# A minibinder for a Yersinia tail fiber assembly protein

The starting design is an 81-residue minibinder that lays its first strand alongside a strand of the target, a tail fiber assembly protein from Yersinia enterocolitica. All structures and binding outcomes here are computed predictions, with no assay behind them.

Target sequence: MTIEFDKDGYAVTAGDVTVYNAMPDTREYIGSSFEFINLGQGLPGHAYTDQPLKAKKGFAICRTQDNKNWEYVADHRGETRYSTITKAEVLIKELGEYPVNTTDIALTEFDQWDGNTWVSDEAARMAAIRQAAASKKLN

Starting binder: MKKRVRRMRLDLLNFKLYIVTEDGEEYEIDLEQFIDPDEDVKYPYTRLVLIKKKVKKIIKELEKLGFDEENLKEIFKKILQ

A model of the two together, with the target as the first chain:
């Protein structure tokens, strides 16, 4: 039997309830609890009584900002991208869409981003080859 | 007398199960012990899927600690809906 809450979120009957917990900051679903709620008690903070969405590959399940529903949020955590500005590796650690100015296309030392893909800076590549050859000849 | 659950919390972030029995005993179970080395356990949603697959094994281990099997089944059915 499901206990009932009034319009302000206080229990109008005492009883057992299953709640679904979200992170305060990311709102990500982080588990569930079986708890006893006394008459006139509210739910724990960030706990909800409606069942989360079913797991879906590539998505985390998060509470909506209005606290009324669960929603899917893109989950790229653990993936490596490359900054199109600095060429540095970017390990994705946060939920959401990919960071701007990143790509999954691997680059070489002499590539520059043209807005759509990596393109070789042939002059820089040739200069580096000439410099390496010059250093060898110093012997 | 077999232990009955008063409160149970599944923590997908720390990957633990917390139980308080009706007589006030507290248990903290590390859920990683039930996961095979090749299974993905990085994120809450994958952990939930794995726990659903392992629930029978988890109940058997808790039964060894003196928990009532039917009570556990009832609670897990609610918590894993």
């Amino acid at each position: 039997m499901t206990i009932e809450f009034d319009k302000d979120g206080y229990a109008v009957t005492a009883g057992d309830v299953t709640v679904y917990n979200a992170m305060p900051d990311t709102r990500e679903y982080i588990g569930s609890s079986f708890e006893f709620i006394n008459l006139g008690q509210g739910l724990p903070g960030h706990a909800y009584t409606d069942q989360p969405l079913k797991a879906k590959k590539g998505f985390a399940i998060c509470r909506t900002q209005d606290n009324k529903n669960w929603e899917y949020v893109a989950d790229h955590r653990g993936e490596t991208r490359y900054s199109t500005i600095t060429k540095a590796e970017v390990l994705i650690k946060e939920l959401g869409e990919y960071p701007v100015n990143t790509t999954d296309i691997a680059l070489t030392e002499f590539d520059q981003w043209d807005g759509n893909t990596w393109v070789s800076d042939e002059a820089a590549r040739m200069a580096a080859i000439r410099q390496a050859a010059a250093s060898k000849k110093l012997n | 007398m077999k232990k009955r659950v008063r409160r149970m919390r599944l923590d997908l972030l720390n990957f633990k199960l917390y139980i308080v029995t009706e007589d006030g005993e507290e248990y903290e179970i590390d859920l990683e012990q039930f996961i095979d080395p090749d299974e993905d356990v990085k994120y809450p949603y994958t952990r939930l899927v794995l726990i659903k697959k392992k629930v029978k094994k988890i109940i058997k281990e808790l039964e060894k600690l003196g928990f009532d099997e039917e009570n556990l089944k009832e609670i897990f059915k609610k918590i894993l809906q």

Binder M8, L10 and L12 form backbone hydrogen bonds with target F34, S32 and I30, respectively. From the binder's second helix, I75, K78 and I79 gather around target F34. In the binder's loops, L13 meets target I30, while Y43, P44 and Y45 reach target R77, E28 and F59.

## L10F and L12Q

It would seem that L10F with L12Q leaves predicted affinity lower. Both positions keep their backbone bonds. Q12 adds a hydrogen bond to the backbone of target Y29 but gives up G31, and binder Y43 stops resting against target R77. The new polar bond may not repay the lost packing, though either swap could be responsible.

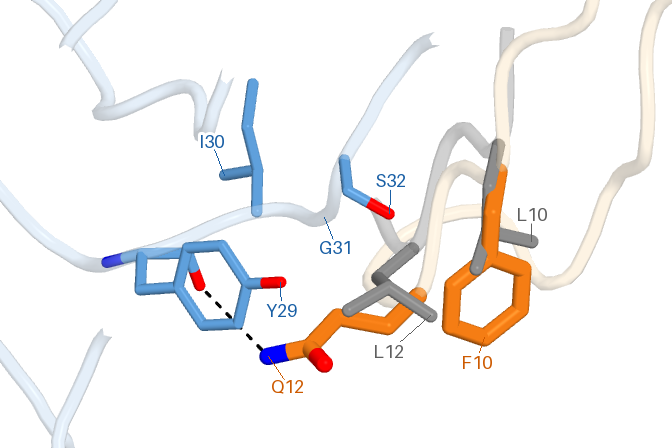
L10F and L12Q beside target Y29, I30, G31 and S32, with old side chains gray, new ones orange and target residues blue. Each close-up shows one of several predicted models, with close polar atoms joined by dashes; the discussion ignores those that don't recur across predictions.

## D11V and I75M

If D11V and I75M are made, binding is predicted to be poorer. V11 only grazes target I30, as the aspartate did, and M75 still lies against target F34. Binder Y45 and K78 even gain contacts, so the contacts do not explain the decline.

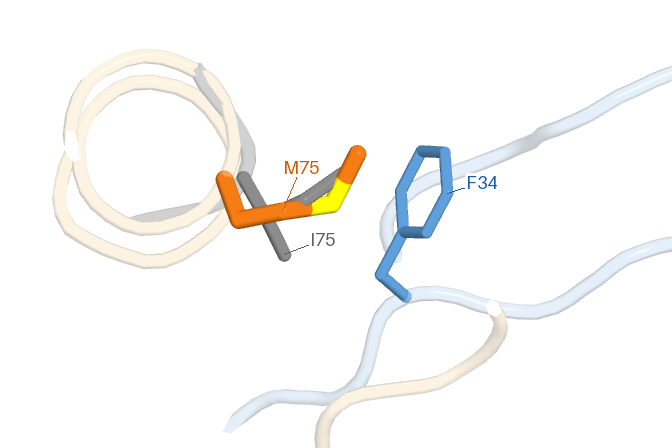
I75M beside target F34.

## L13E and Y43A

Carrying L13E and Y43A, the binder is predicted to bind better, and it becomes the running best. E13 keeps target I30 and adds M23. A43 surrenders the tyrosine's hydrogen bonds to the backbone of target R77 and G78, while binder P44 gains target I30 and Y45 gains A60. Removing the ring may let this loop settle differently.

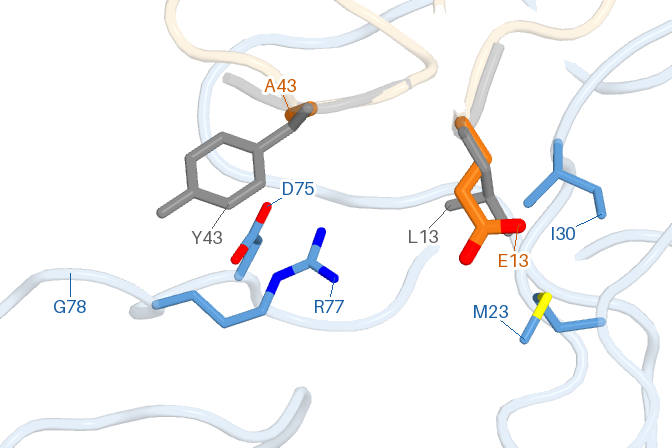
L13E and Y43A with target M23, I30, D75, R77 and G78.

## L12K and I75L

Variant L12K with I75L gives a large predicted affinity loss, and cannot be reliably placed on the target. L12 had nestled against target Y29, I30 and G31, and I75 against F34. A charge may suit the first patch poorly, or leucine's different branching may disturb the second.

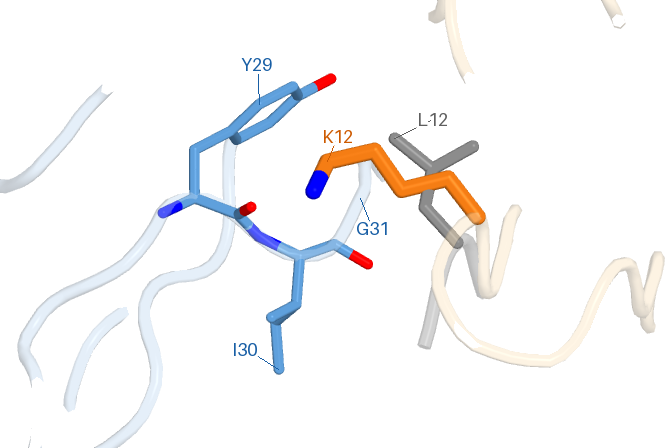
L12K laid onto the earlier design's pose, near target Y29, I30 and G31.

## R7W and I75W

It would seem that R7W with I75W leaves predicted affinity far lower, with no trustworthy docking. R7 had only brushed target F34 and E35, while I75 sat against F34. Two bulky indoles may crowd this end of the interface.

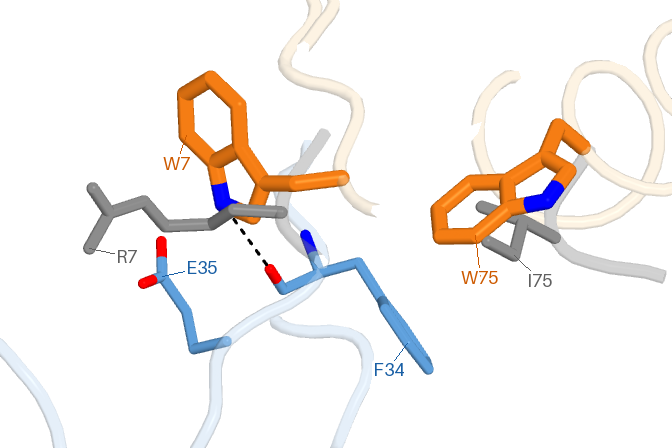
R7W and I75W near target F34 and E35.

## R7A and Y45K

If R7A and Y45K are made, binding is expected to be much poorer, and the binder's position becomes uncertain. R7 made little contact, but Y45 lay against target F59 and A60 and hydrogen-bonded to target D75. Losing that ring is the likelier cause, although it is not tested alone.

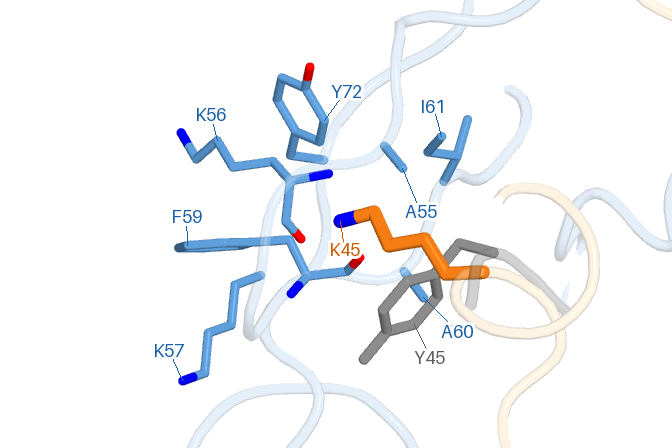
Y45K laid onto the earlier design's pose, near target K56, F59 and A60.

## L10F and I75R

Carrying L10F and I75R, the binder is predicted to bind far worse than the running best and finds no dependable placement. L10 had bonded to target S32 through its backbone. R75 replaces a hydrophobic partner of target F34 with a charge, a plausible cost, though F10 may contribute.

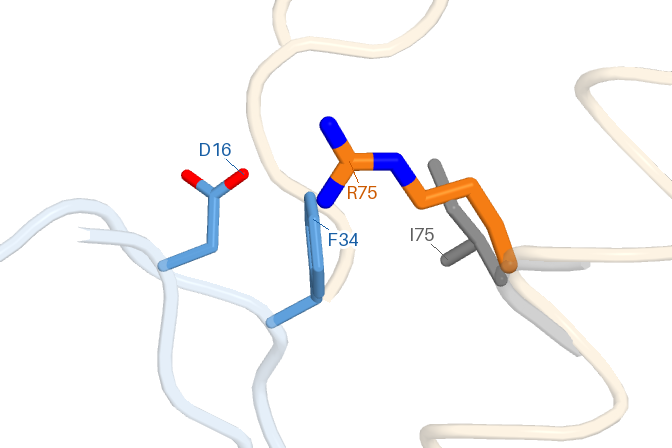
I75R laid onto the earlier design's pose, near target D16 and F34.

## L10F and P44E

Variant L10F with P44E brings a steep predicted loss and an unresolved binding mode. P44 had rested against target E28 and I30. Glutamate loosens the loop and could repel E28, but the recurring L10F, at the strand's bond to target S32, is also suspect.

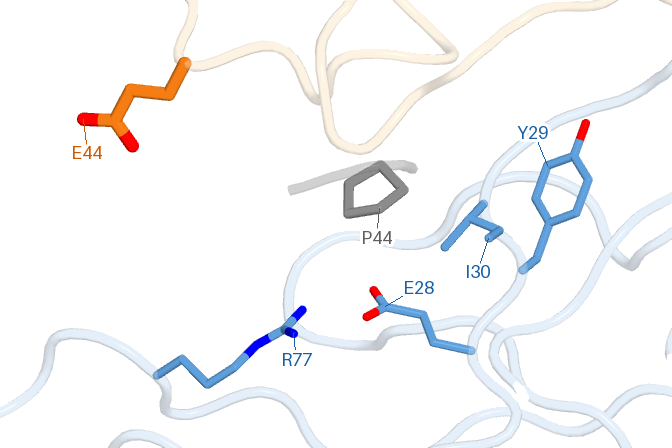
P44E laid onto the earlier design's pose, near target E28, I30 and R77.

## L10H and A43E

It would seem that L10H with A43E leaves predicted affinity much lower. H10 keeps the backbone bond and adds packing against target G31 and S32, while E43 loses alanine's faint touch on target D75 and R77. Binder Y45 gains target I61, but E13 and P44 both lose I30, and P44 also loses E28. The loops appear to shift unfavorably.

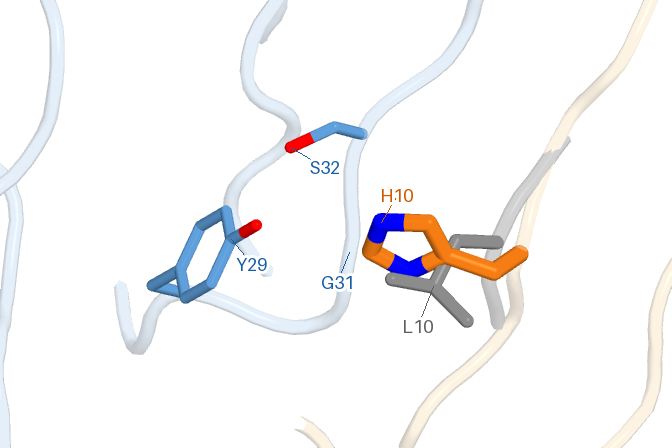
L10H beside target Y29, G31 and S32.

## M8I and P44I

If M8I and P44I are made, predicted binding is far poorer, with no convincing arrangement of the pair. M8 had supplied a backbone bond to target F34, and P44 had met E28 and I30. Isoleucine is uncharged, so the two replacements of P44 may share a different cost, the loss of proline's rigidity.

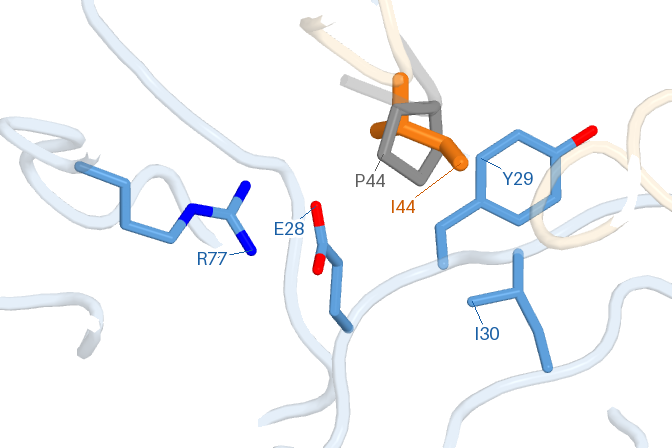
P44I laid onto the earlier design's pose, near target E28, Y29 and I30.

## M8A and R9L

Carrying M8A and R9L, the binder is predicted to bind much like the running best, which stays in place. A8 preserves the bond to target F34, which needs only the backbone. L9 trades arginine's packing against target S33 for glancing contact with N21, S32 and S33.

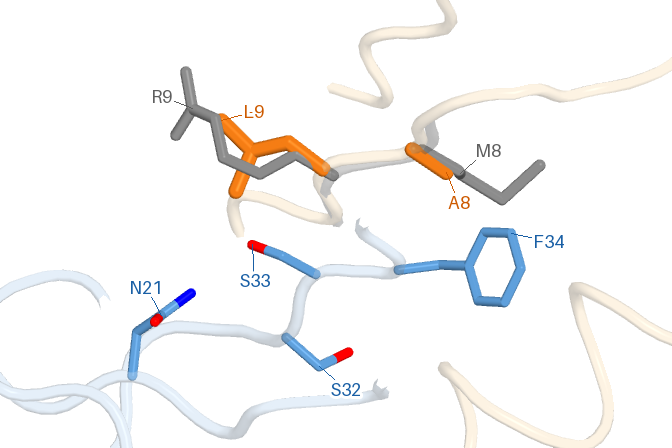
M8A and R9L beside target N21, S32, S33 and F34.

## L10D and I79A

Variant L10D with I79A produces a large predicted loss and no credible complex. L10 and I79 had both hydrogen-bonded to target S32, and I79 also lay against F34. Aspartate is a poor strand former and alanine removes hydrophobic bulk, so either could undermine the fit.

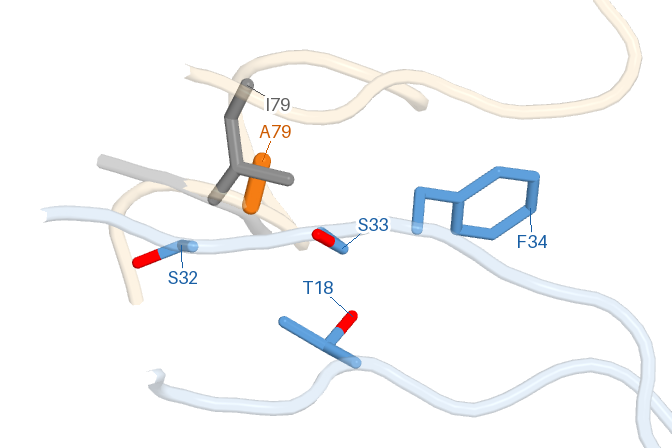
I79A laid onto the earlier design's pose, near target S32, S33 and F34.

## E13L and T46D

It would seem that E13L with T46D leaves predicted affinity higher, and both carry forward. The restored L13 keeps target I30 but drops M23, and position 46 has no lasting target contact before or after. The contacts do not explain the gain, though the reversal suggests the earlier improvement owed more to Y43A than to L13E.

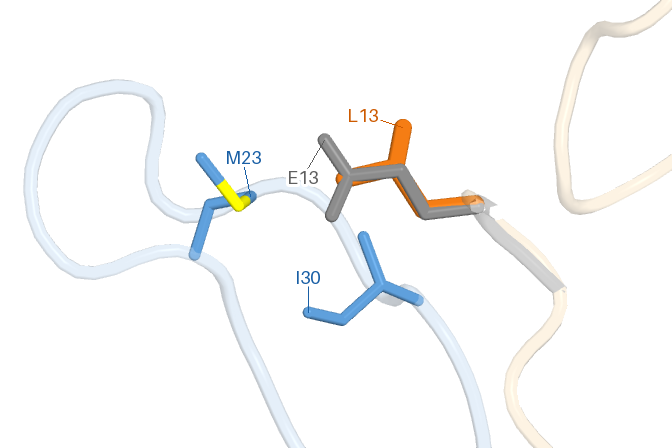
E13L beside target M23 and I30.

## R9M and D40E

If R9M and D40E are made, predicted binding is comparable, and neither is kept. M9 only skims target S32 and S33, where arginine had leaned on S33, and position 40 stays clear of the target. Binder R7 gains a salt bridge to target E35, without evident net benefit.

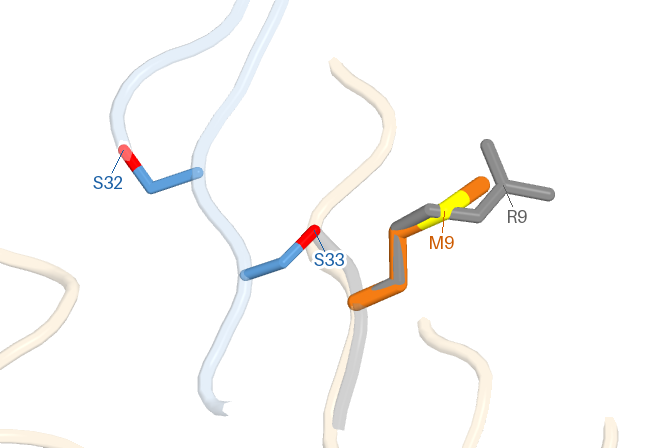
R9M beside target S32 and S33.

## R9M and R47P

Carrying R9M and R47P, the binder is predicted to bind better and takes over as the running best. M9 now lies against target N21 and S33. Binder R7 forms a salt bridge with target E35 and D11 gains target I30, while L12 and P44 lose packing against I30, and P44 also leaves E28.

Position 47, in the first helix, has no persistent target contact with either side chain. Since R9M with D40E made little difference, proline may be helping indirectly by shaping the helix and its neighboring loop.

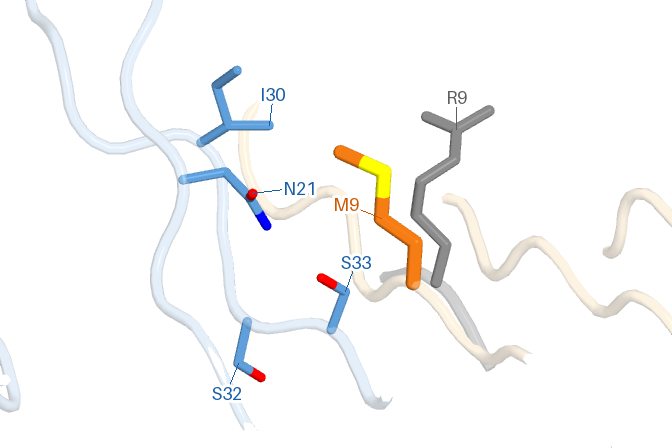
R9M with target N21, I30, S32 and S33.

## R7K and M9R

Variant R7K with M9R gives a predicted affinity loss. K7 retains the salt bridge to target E35, but R9 touches only S33 and loses N21. Binder L12 regains target I30, while D11 loses it and L13 loses M23 and E28. Methionine may seat the strand better in this background, though R7K could share the cost.

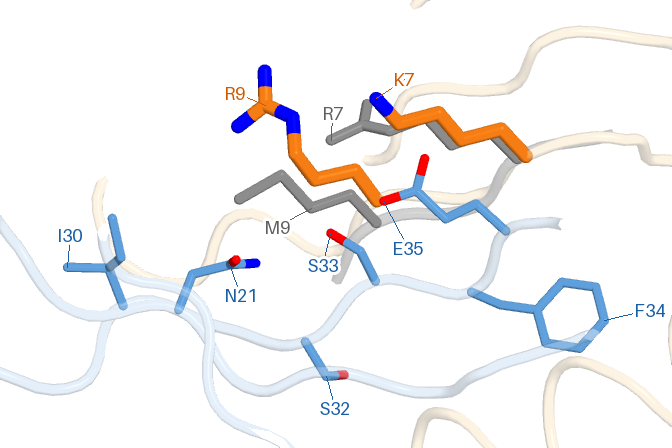
R7K and M9R beside target N21, S33, F34 and E35.

## L13W and I79Q

It would seem that L13W with I79Q leaves predicted affinity far lower. W13 keeps target M23 and I30 but loses E28. Q79 hydrogen-bonds to target S32 yet abandons isoleucine's packing against S33 and F34. Binder K78 also leaves F34, M9 loses N21 and D11 loses I30. As with I79A, thinner hydrophobic cover over F34 may be the problem.

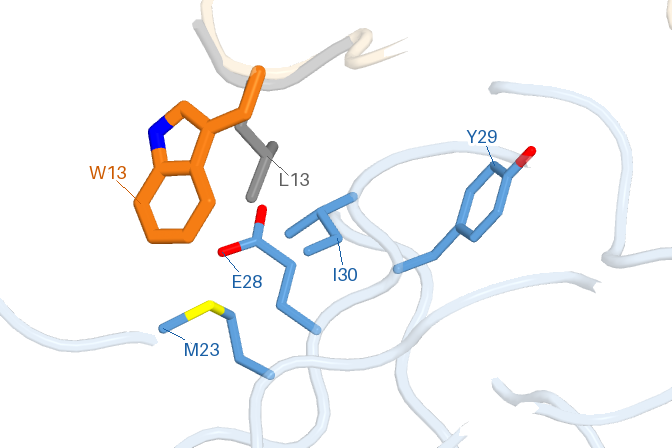
L13W beside target M23, E28, Y29 and I30.

## The best design and what the target favors

The best design carries R9M, Y43A, T46D and R47P. It is predicted to bind far better than the start, with a confidently modelled interface.

Final binder: MKKRVRRMMLDLLNFKLYIVTEDGEEYEIDLEQFIDPDEDVKAPYDPLVLIKKKVKKIIKELEKLGFDEENLKEIFKKILQ

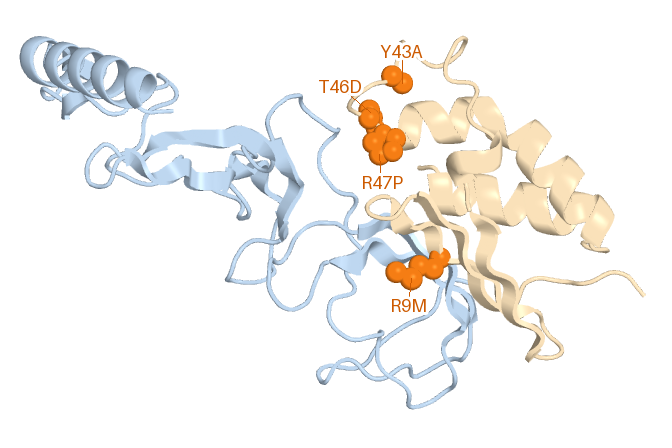
The final complex, with the target pale blue, the binder pale orange and side chains that differ from the start as orange spheres.

The predictions favor a binder strand paired with target I30 to F34 through the backbones of positions 8, 10 and 12. Position 8 tolerates alanine, while leucine fares best at 10 and 12. Along this strand, the favored arrangement has R7 pairing with target E35, M9 against target N21 and S33, and L13 against target M23, E28 and I30.

In the second helix, isoleucines at 75 and 79 cover target F34 alongside K78. In the binder's loop, the predictions favor a small residue at 43, proline at 44 and tyrosine at 45, followed by D46 and P47. Y45 ends up against target A55, K56 and K57, and D46 against A55.

Swaps always came in pairs, so individual preferences remain inferences. The predictions argue against polar or aromatic replacements at 10, polar ones at 12, replacing P44 or Y45, and changing the size, shape or polarity of the isoleucines over target F34.